# Reading a nanobody interface with acyl carrier protein

The target is an acyl carrier protein from Streptomyces: MKLEEVVSDVIQIPVGEVDDNLGPVRDARWTSLKQMQLIIALEERYGTSFSRQDVRAMKTVGAVREVLRSKGVSAA

The starting binder is a nanobody (VHH): QLQLVESGGGLVQAGGSMRLSCAASGTSSPVLMGWHRQAPGKQRELVAKIVDPYTAYDDSVKGRFTISRDNTKNTVYLQMNSLKVEDTAVYYCAAWTEDDFDDPYWGQGTQVTVSS

Predicted starting complex, target first:
Amino acid sequence: MKLEEVVSDVIQIPVGEVDDNLGPVRDARWTSLKQMQLIIALEERYGTSFSRQDVRAMKTVGAVREVLRSKGVSAA
Amino acid sequence: QLQLVESGGGLVQAGGSMRLSCAASGTSSPVLMGWHRQAPGKQRELVAKIVDPYTAYDDSVKGRFTISRDNTKNTVYLQMNSLKVEDTAVYYCAAWTEDDFDDPYWGQGTQVTVSS
Repeated sequence: MKLEEVVSDVIQIPVGEVDDNLGPVRDARWTSLKQMQLIIALEERYGTSFSRQDVRAMKTVGAVREVLRSKGVSAA
Repeated sequence: QLQLVESGGGLVQAGGSMRLSCAASGTSSPVLMGWHRQAPGKQRELVAKIVDPYTAYDDSVKGRFTISRDNTKNTVYLQMNSLKVEDTAVYYCAAWTEDDFDDPYWGQGTQVTVSS
């Protein structure tokens, strides 16, 4: 499942609206609750764990992609 | 402020089952709750965590442990089945609030001992 599809499913934003600049600052539908749900969904989906520093860096979809890339995870 | 109180630990034979509970109380509402464990001579490690409906588990417990949560009581449970001697540890409840992802609240810990 592509990263955009995971974000769309968890945050409940249409996949066509999910781009690398999407995040909680840009879109109020991305609440703190949804952020925590997304973190857990990504850990389960990609078989990794996120540090506190990783979570703080996840301000947009693009930033999430970079964190996953830094962990050697392909999020295509 | 948030206070966490664990219960349910003790001694159990290998292959047995045990259920841990952790009640959260205070002026804050936890969003993410979970369980960590620390075996003798090892670092504290994640076991399971939950923000409904999403859960994540350590690979060593998948299929045997189930985390669940009663949000009306701010209580998290860990159902532990098919227990192994390797599951022996102090189990700690953890909770995160919206305002502080960096610094979870911890319970006092409850000892789980699995005998062969």

The site is mostly helical. Target residues L33, M36, Q37, I40 and A41 form a largely nonpolar surface, with acidic E43 and E44 at one end and basic R52 and R56 on a nearby helix. The nanobody meets it with all three binding loops, CDR1, CDR2 and CDR3. Numbering is sequential along each chain and follows no antibody scheme.

All structures and binding outcomes here come from computation, and none has been measured. Each variant is built on the baseline, the best design so far, and compared with it.

## CDR2 and the central helix

What happens when the binder's CDR2 takes K49F and T55R? K49 lies against target I40 and forms a salt bridge with E43, while T55 only grazes target I40 and E44.

Result: Predicted affinity falls sharply, and no reliable bound structure emerges. Phenylalanine cannot keep the salt bridge, which may matter, but the larger arginine could also be responsible.

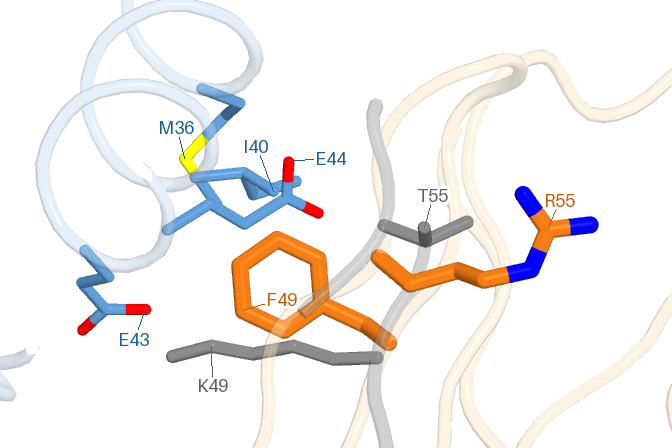
K49F and T55R near target M36, I40, E43 and E44, with old side chains in gray, new ones in orange and target residues in blue. In every panel, a dashed line is a polar contact in that particular model; only those that persist from model to model count as bonds in the text.

How does the binder respond to I50W with P53S? I50 has no consistent contact with the target, and P53 just brushes target Q37.

Result: This variant is predicted to bind far worse, and its placement is uncertain. Direct contacts do not explain the loss, though either mutation might distort CDR2.

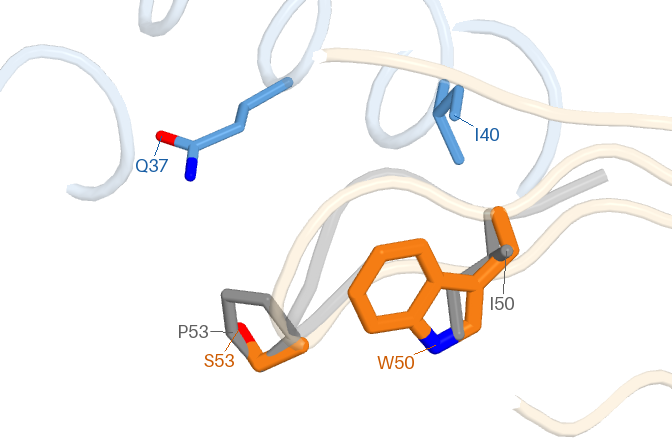
I50W and P53S, shown with target Q37 and I40.

What about Y54K in CDR2 with D102S in CDR3? Y54 nestles among target V10, Q37, I40 and A41. D102 makes a backbone hydrogen bond to target R52 and rests against R56, forming a salt bridge.

Result: Computed binding goes down steeply, leaving no dependable structure to inspect. An aromatic surface and a charge pair disappear together, so either loss could contribute.

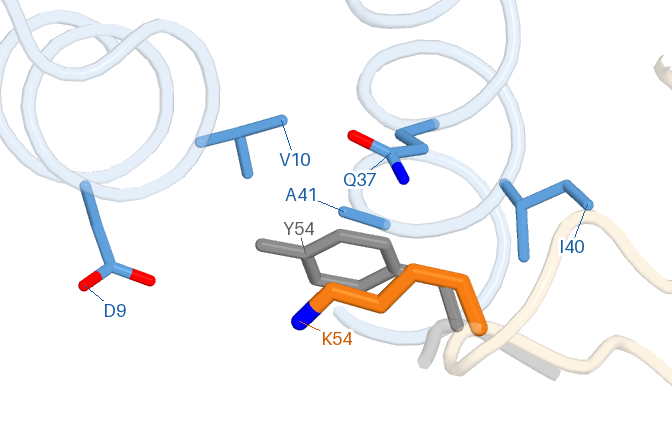
Y54K, shown with target D9, V10, Q37, I40 and A41.

What does V51H do on its own? The binder's valine sits against target M36 and Q37.

Result: Predicted affinity decreases greatly, and the binder finds no clear position. Histidine is larger and more polar, and probably fits poorly where valine lies close to the helix.

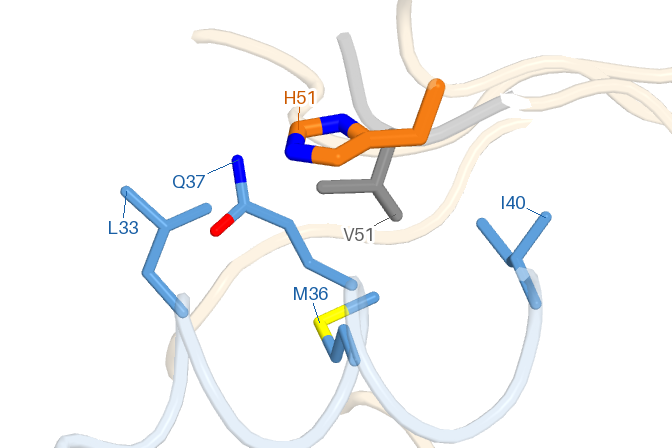
V51H beside target L33, M36, Q37 and I40.

How do Y54N and Y57S fare together? Binder Y54 covers target V10, Q37, I40 and A41, whereas Y57 scarcely reaches E44.

Result: The variant is predicted to bind worse, with no trustworthy bound arrangement. Y54 has more packing to lose, but this pair cannot separate the two tyrosines.

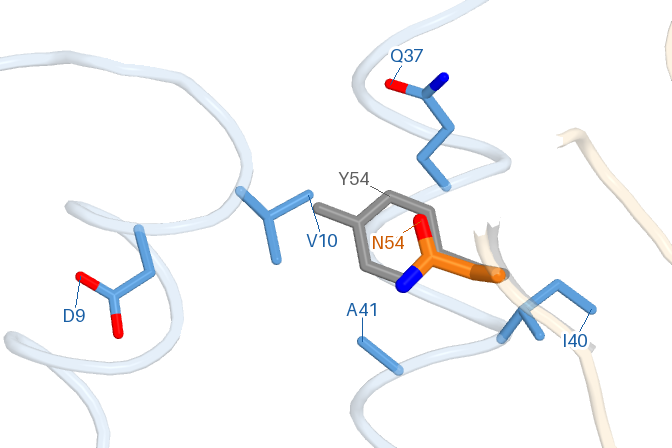
Y54N near target D9, V10, Q37, I40 and A41.

## CDR3 and the neighbouring helix

What follows from T55H with F101N? Binder T55 skims target I40 and E44, and F101 in CDR3 leans on target M36 and V55.

Result: Predicted affinity is about the same, so the starting design remains the baseline. H55 skims the same residues, while N101 has no lasting contact. The phenylalanine's packing appears to be worth little.

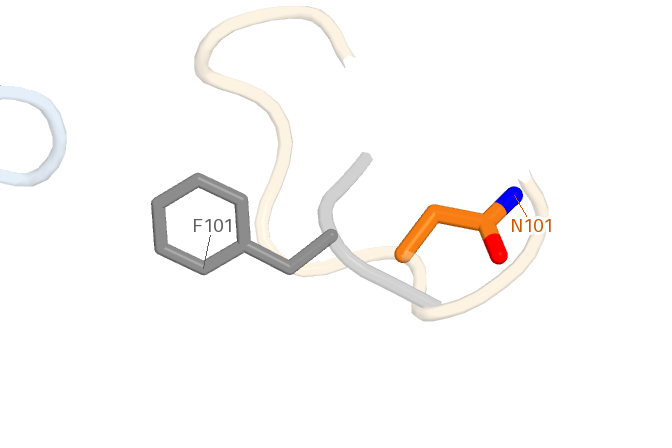
F101N, with the old binder laid onto the new pose.

And F101I alone? This swaps the ring that meets target M36 and V55 for a branched aliphatic side chain.

Result: Computed binding hardly changes. I101 keeps the contact with target M36 but not V55, again suggesting that the phenyl ring adds little here.

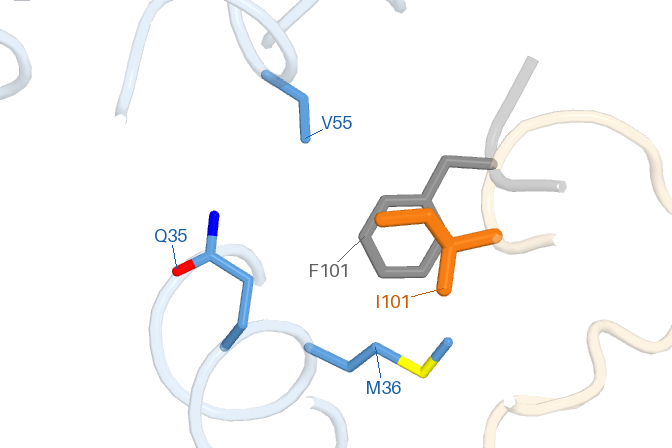
F101I with target Q35, M36 and V55.

What is the effect of D103S? This binder aspartate makes only glancing contact with target R52.

Result: Predicted affinity holds roughly level. S103 has no steady partner, and binder F101 slips off target V55. Neither contact seems important in this baseline.

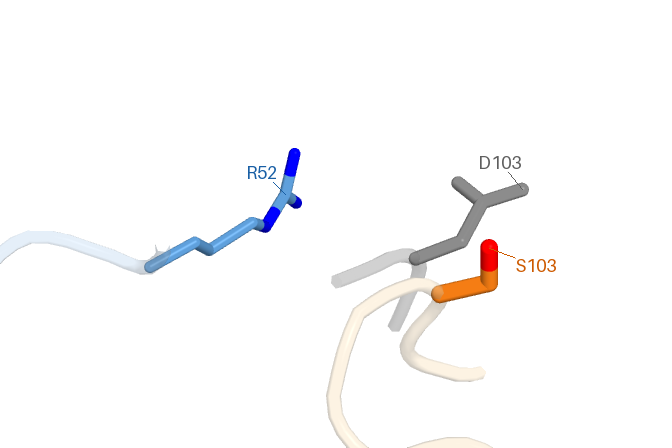
D103S, shown with target R52.

## Around target I40 and E44

What if L32G and Y54G put glycines into CDR1 and CDR2? Binder L32 and Y54 both press on target I40, and Y54 also meets V10, Q37 and A41.

Result: The modelled interface deteriorates severely, with no settled binding geometry. Glycine removes packing surface and loosens the backbone, and either effect could matter at either position.

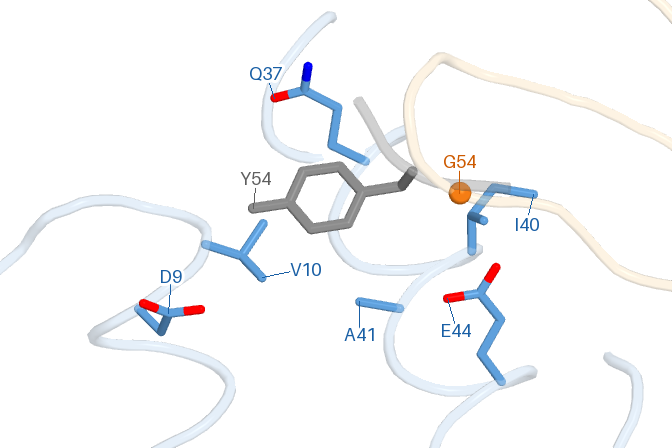
Y54G among target D9, V10, Q37, I40, A41 and E44.

Where does V51G with T55S lead? Binder V51 contacts target M36 and Q37, while T55 sits at the fringe of I40 and E44.

Result: Predicted affinity falls a long way, and the complex cannot be placed reliably. Taken with V51H, this suggests that position 51 needs a compact nonpolar side chain, although T55S may contribute.

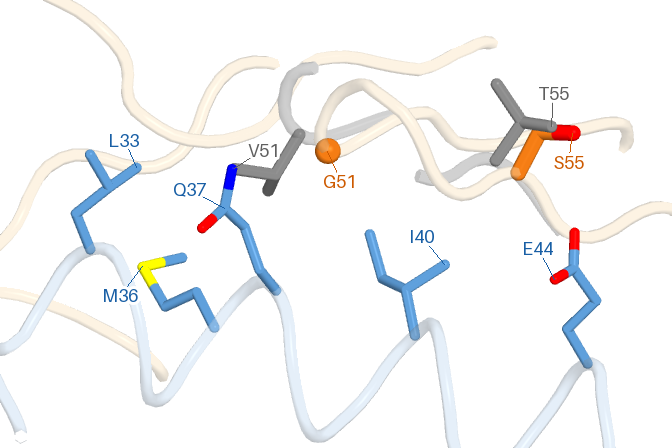
V51G and T55S with target L33, M36, Q37, I40 and E44.

How does A56V combine with F101S? Binder A56 lightly touches target I40, E43 and E44, and F101 rests on M36 and V55.

Result: Predicted affinity rises, and both mutations enter the baseline. V56 packs against target E43 and E44, binder T55 gains a backbone hydrogen bond to E44, and S101 only grazes target M36. Valine plausibly fills space beside the glutamates, whose side chains offer nonpolar carbons as well as charge. Neither mutation is tested alone, however.

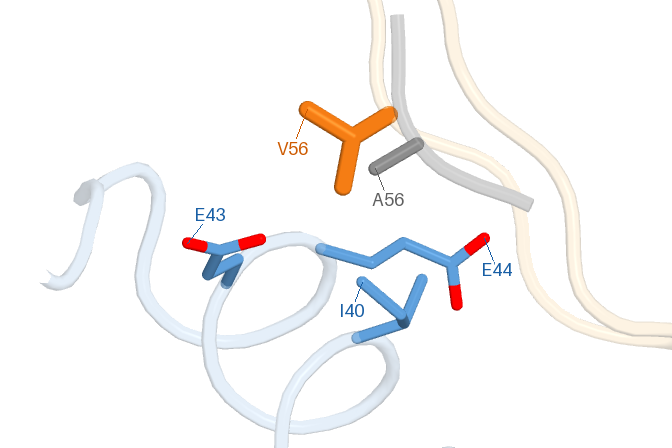
A56V beside target I40, E43 and E44.

## Across the binding loops

What do S29I and D102E bring? S29 in CDR1 has no regular target contact, and in this baseline binder D102 simply lies against target R52.

Result: Computed binding goes up, and both mutations are carried forward. E102 makes a backbone hydrogen bond to target R52 and packs against R56 with a salt bridge, while I29 still lacks a partner. Glutamate's longer reach may help, but an indirect effect of I29 cannot be excluded.

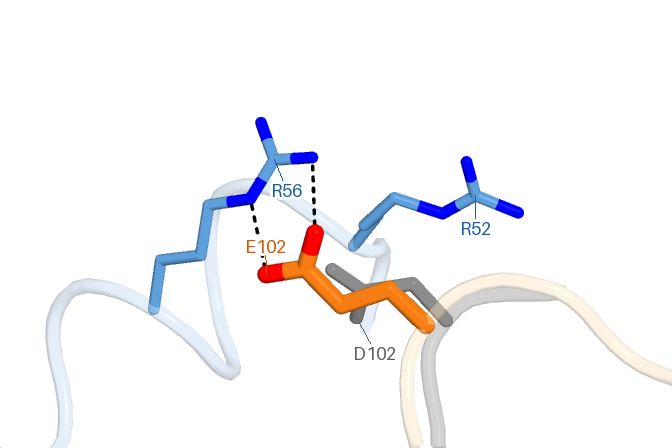
D102E with target R52 and R56.

What does Y54K do by itself? The binder's tyrosine still sits among target V10, Q37, I40 and A41.

Result: The variant is predicted to bind far worse, and no convincing complex forms. Here the loss belongs to position 54 alone. A flexible, charged lysine is probably a poor substitute for a broad ring on this mostly nonpolar patch.

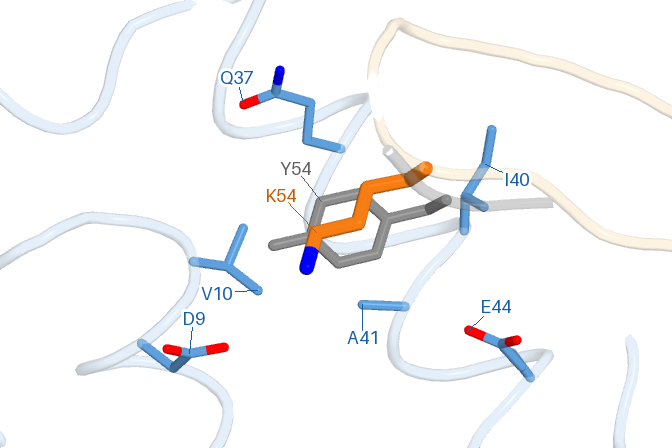
Y54K near target D9, V10, Q37, I40, A41 and E44.

How about Y54V paired with W96K? Y54 occupies that same patch, and W96 in CDR3 has marginal contact with target M36.

Result: Predicted affinity decreases sharply, with the binder's position unresolved. Valine may be too small to replace the ring despite being nonpolar, and losing the tryptophan could separately unsettle CDR3.

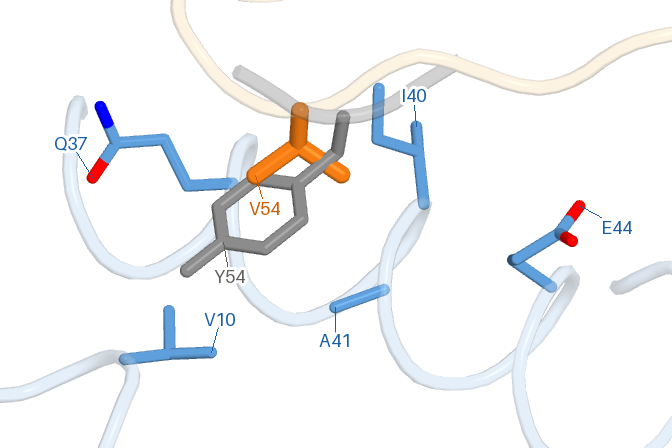
Y54V with target V10, Q37, I40, A41 and E44.

## Around target M36 and R52

What happens when S101F and E102D restore two starting residues? Binder S101 brushes target M36. E102 has its backbone hydrogen bond to target R52, plus packing and a salt bridge with R56.

Result: Computed binding stays about level, and the baseline is kept. F101 rests on target M36 and D102 on R52, but the hydrogen bond and R56 contacts go, as does a salt bridge from binder D103 to R52. The mutations may offset each other, or these contacts may simply count for little.

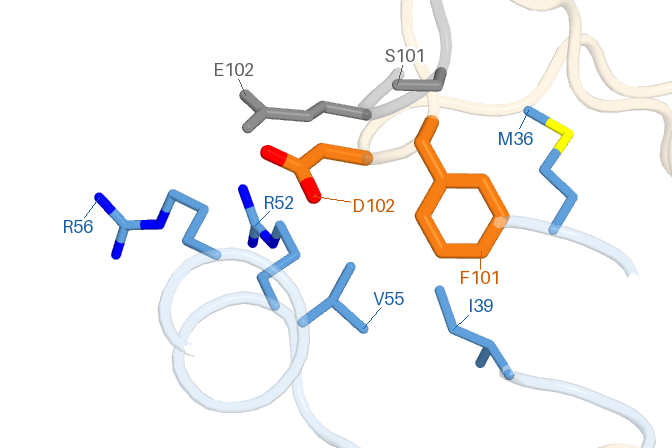
S101F and E102D near target M36, I39, R52, V55 and R56.

What does S101Y do? The binder's serine has only that faint contact with target M36.

Result: Predicted affinity increases greatly, and Y101 joins the baseline. Its ring packs against target M36, I39, I40, F50, R52 and V55, and it hydrogen bonds to E43. Binder L32 and V51 gain packing on target M36, and binder D99 gains a hydrogen bond to target S32. Meanwhile, binder E98 leaves S32, and E102 loses its hydrogen bond to target R52 and its salt bridge with R56.

Phenylalanine shows no comparable benefit at this position, so a ring alone seems insufficient. The likely difference is tyrosine's hydroxyl, which could pair with E43 and hold the ring in the nonpolar groove between the helices.

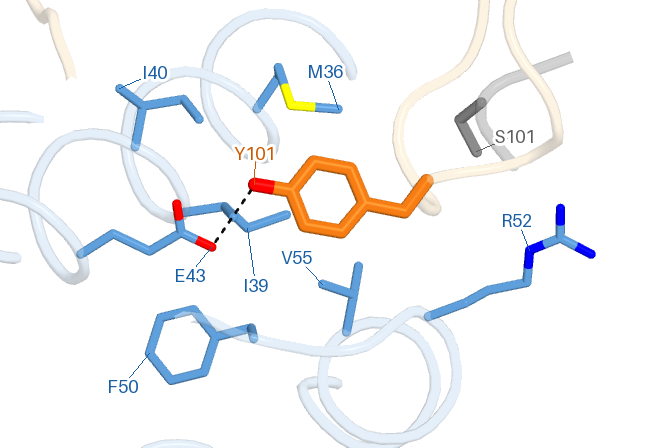
S101Y with target M36, I39, I40, E43, F50, R52 and V55, the old binder laid onto the new pose.

How do L32I and D100S compare with this baseline? Binder L32 lies on target M36 and I40, while D100 lightly touches M36, R52, V55 and R56.

Result: The modelled interface deteriorates. I32 keeps the same partners, and S100 has no stable contact. Binder V51 leaves target M36, and both D52 and Y54 lose their hold on target Q37. New contacts from binder V31 to target L33, and from Y54 and T55 to target E44, apparently do not compensate. Either mutation might be changing how CDR2 sits.

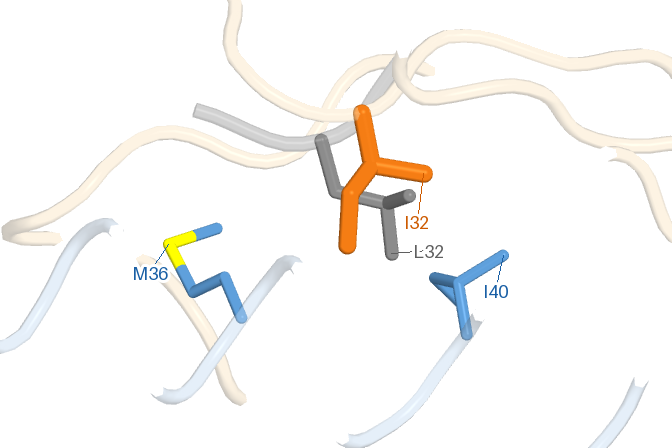
L32I beside target M36 and I40.

What comes of Y54N with Y101N? Binder Y54 covers target V10, Q37, I40 and A41, and Y101 occupies the groove around M36, I39 and F50 while hydrogen bonding to E43.

Result: Computed binding goes down steeply, and the binder shifts on the target. N54 touches target I40 and A41 and hydrogen bonds to E44, while N101 keeps only M36. Binder L32 and V51 lose M36, and D52 loses its bond to Q37. Binder V31 gains packing, and T55 and E102 gain backbone hydrogen bonds, but these seem unable to replace the surface of two rings.

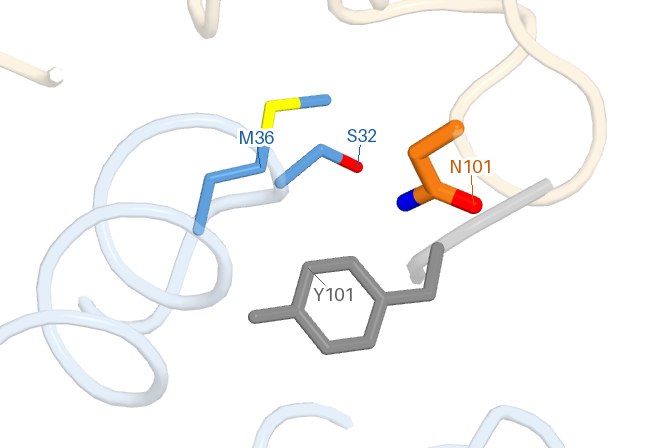
Y101N with target S32 and M36, the old binder laid onto the new pose.

## The whole interface

The best design carries S29I, A56V, F101Y and D102E, and is predicted to bind far better than the start, with a confidently modelled interface.

Its sequence is: QLQLVESGGGLVQAGGSMRLSCAASGTSIPVLMGWHRQAPGKQRELVAKIVDPYTVYDDSVKGRFTISRDNTKNTVYLQMNSLKVEDTAVYYCAAWTEDDYEDPYWGQGTQVTVSS

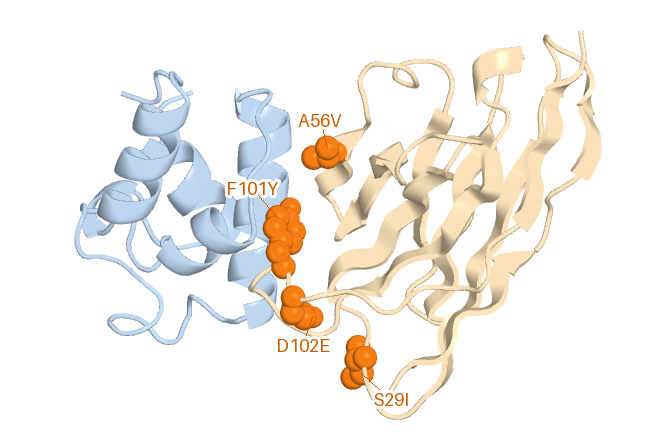
The final complex, with the target in pale blue, the binder in pale orange and side chains that differ from the start as orange spheres.

The predictions favor a binder that flanks target I40 with two tyrosines. Binder Y54 covers the patch formed with target V10, Q37 and A41, and every variant replacing it is predicted to bind worse. Binder Y101 combines nonpolar packing in the groove with a hydrogen bond to target E43, which phenylalanine, isoleucine, asparagine and serine do not reproduce.

Near them, the models prefer a compact nonpolar valine at binder position 51. They also support leucine at 32 against target M36 and I40, lysine at 49 paired with target E43, and valine at 56 against E43 and E44, although that evidence comes from paired mutations. Hydrogen bonds from binder D52 to target Q37 and from D99 to target S32 complete the modelled interface.

The predictions argue against small or charged replacements at 54, histidine or probably glycine at 51, and changes likely to distort CDR2. Salt bridges to target R52 and R56 look dispensable, and the computed preference is for close packing around target M36 and I40.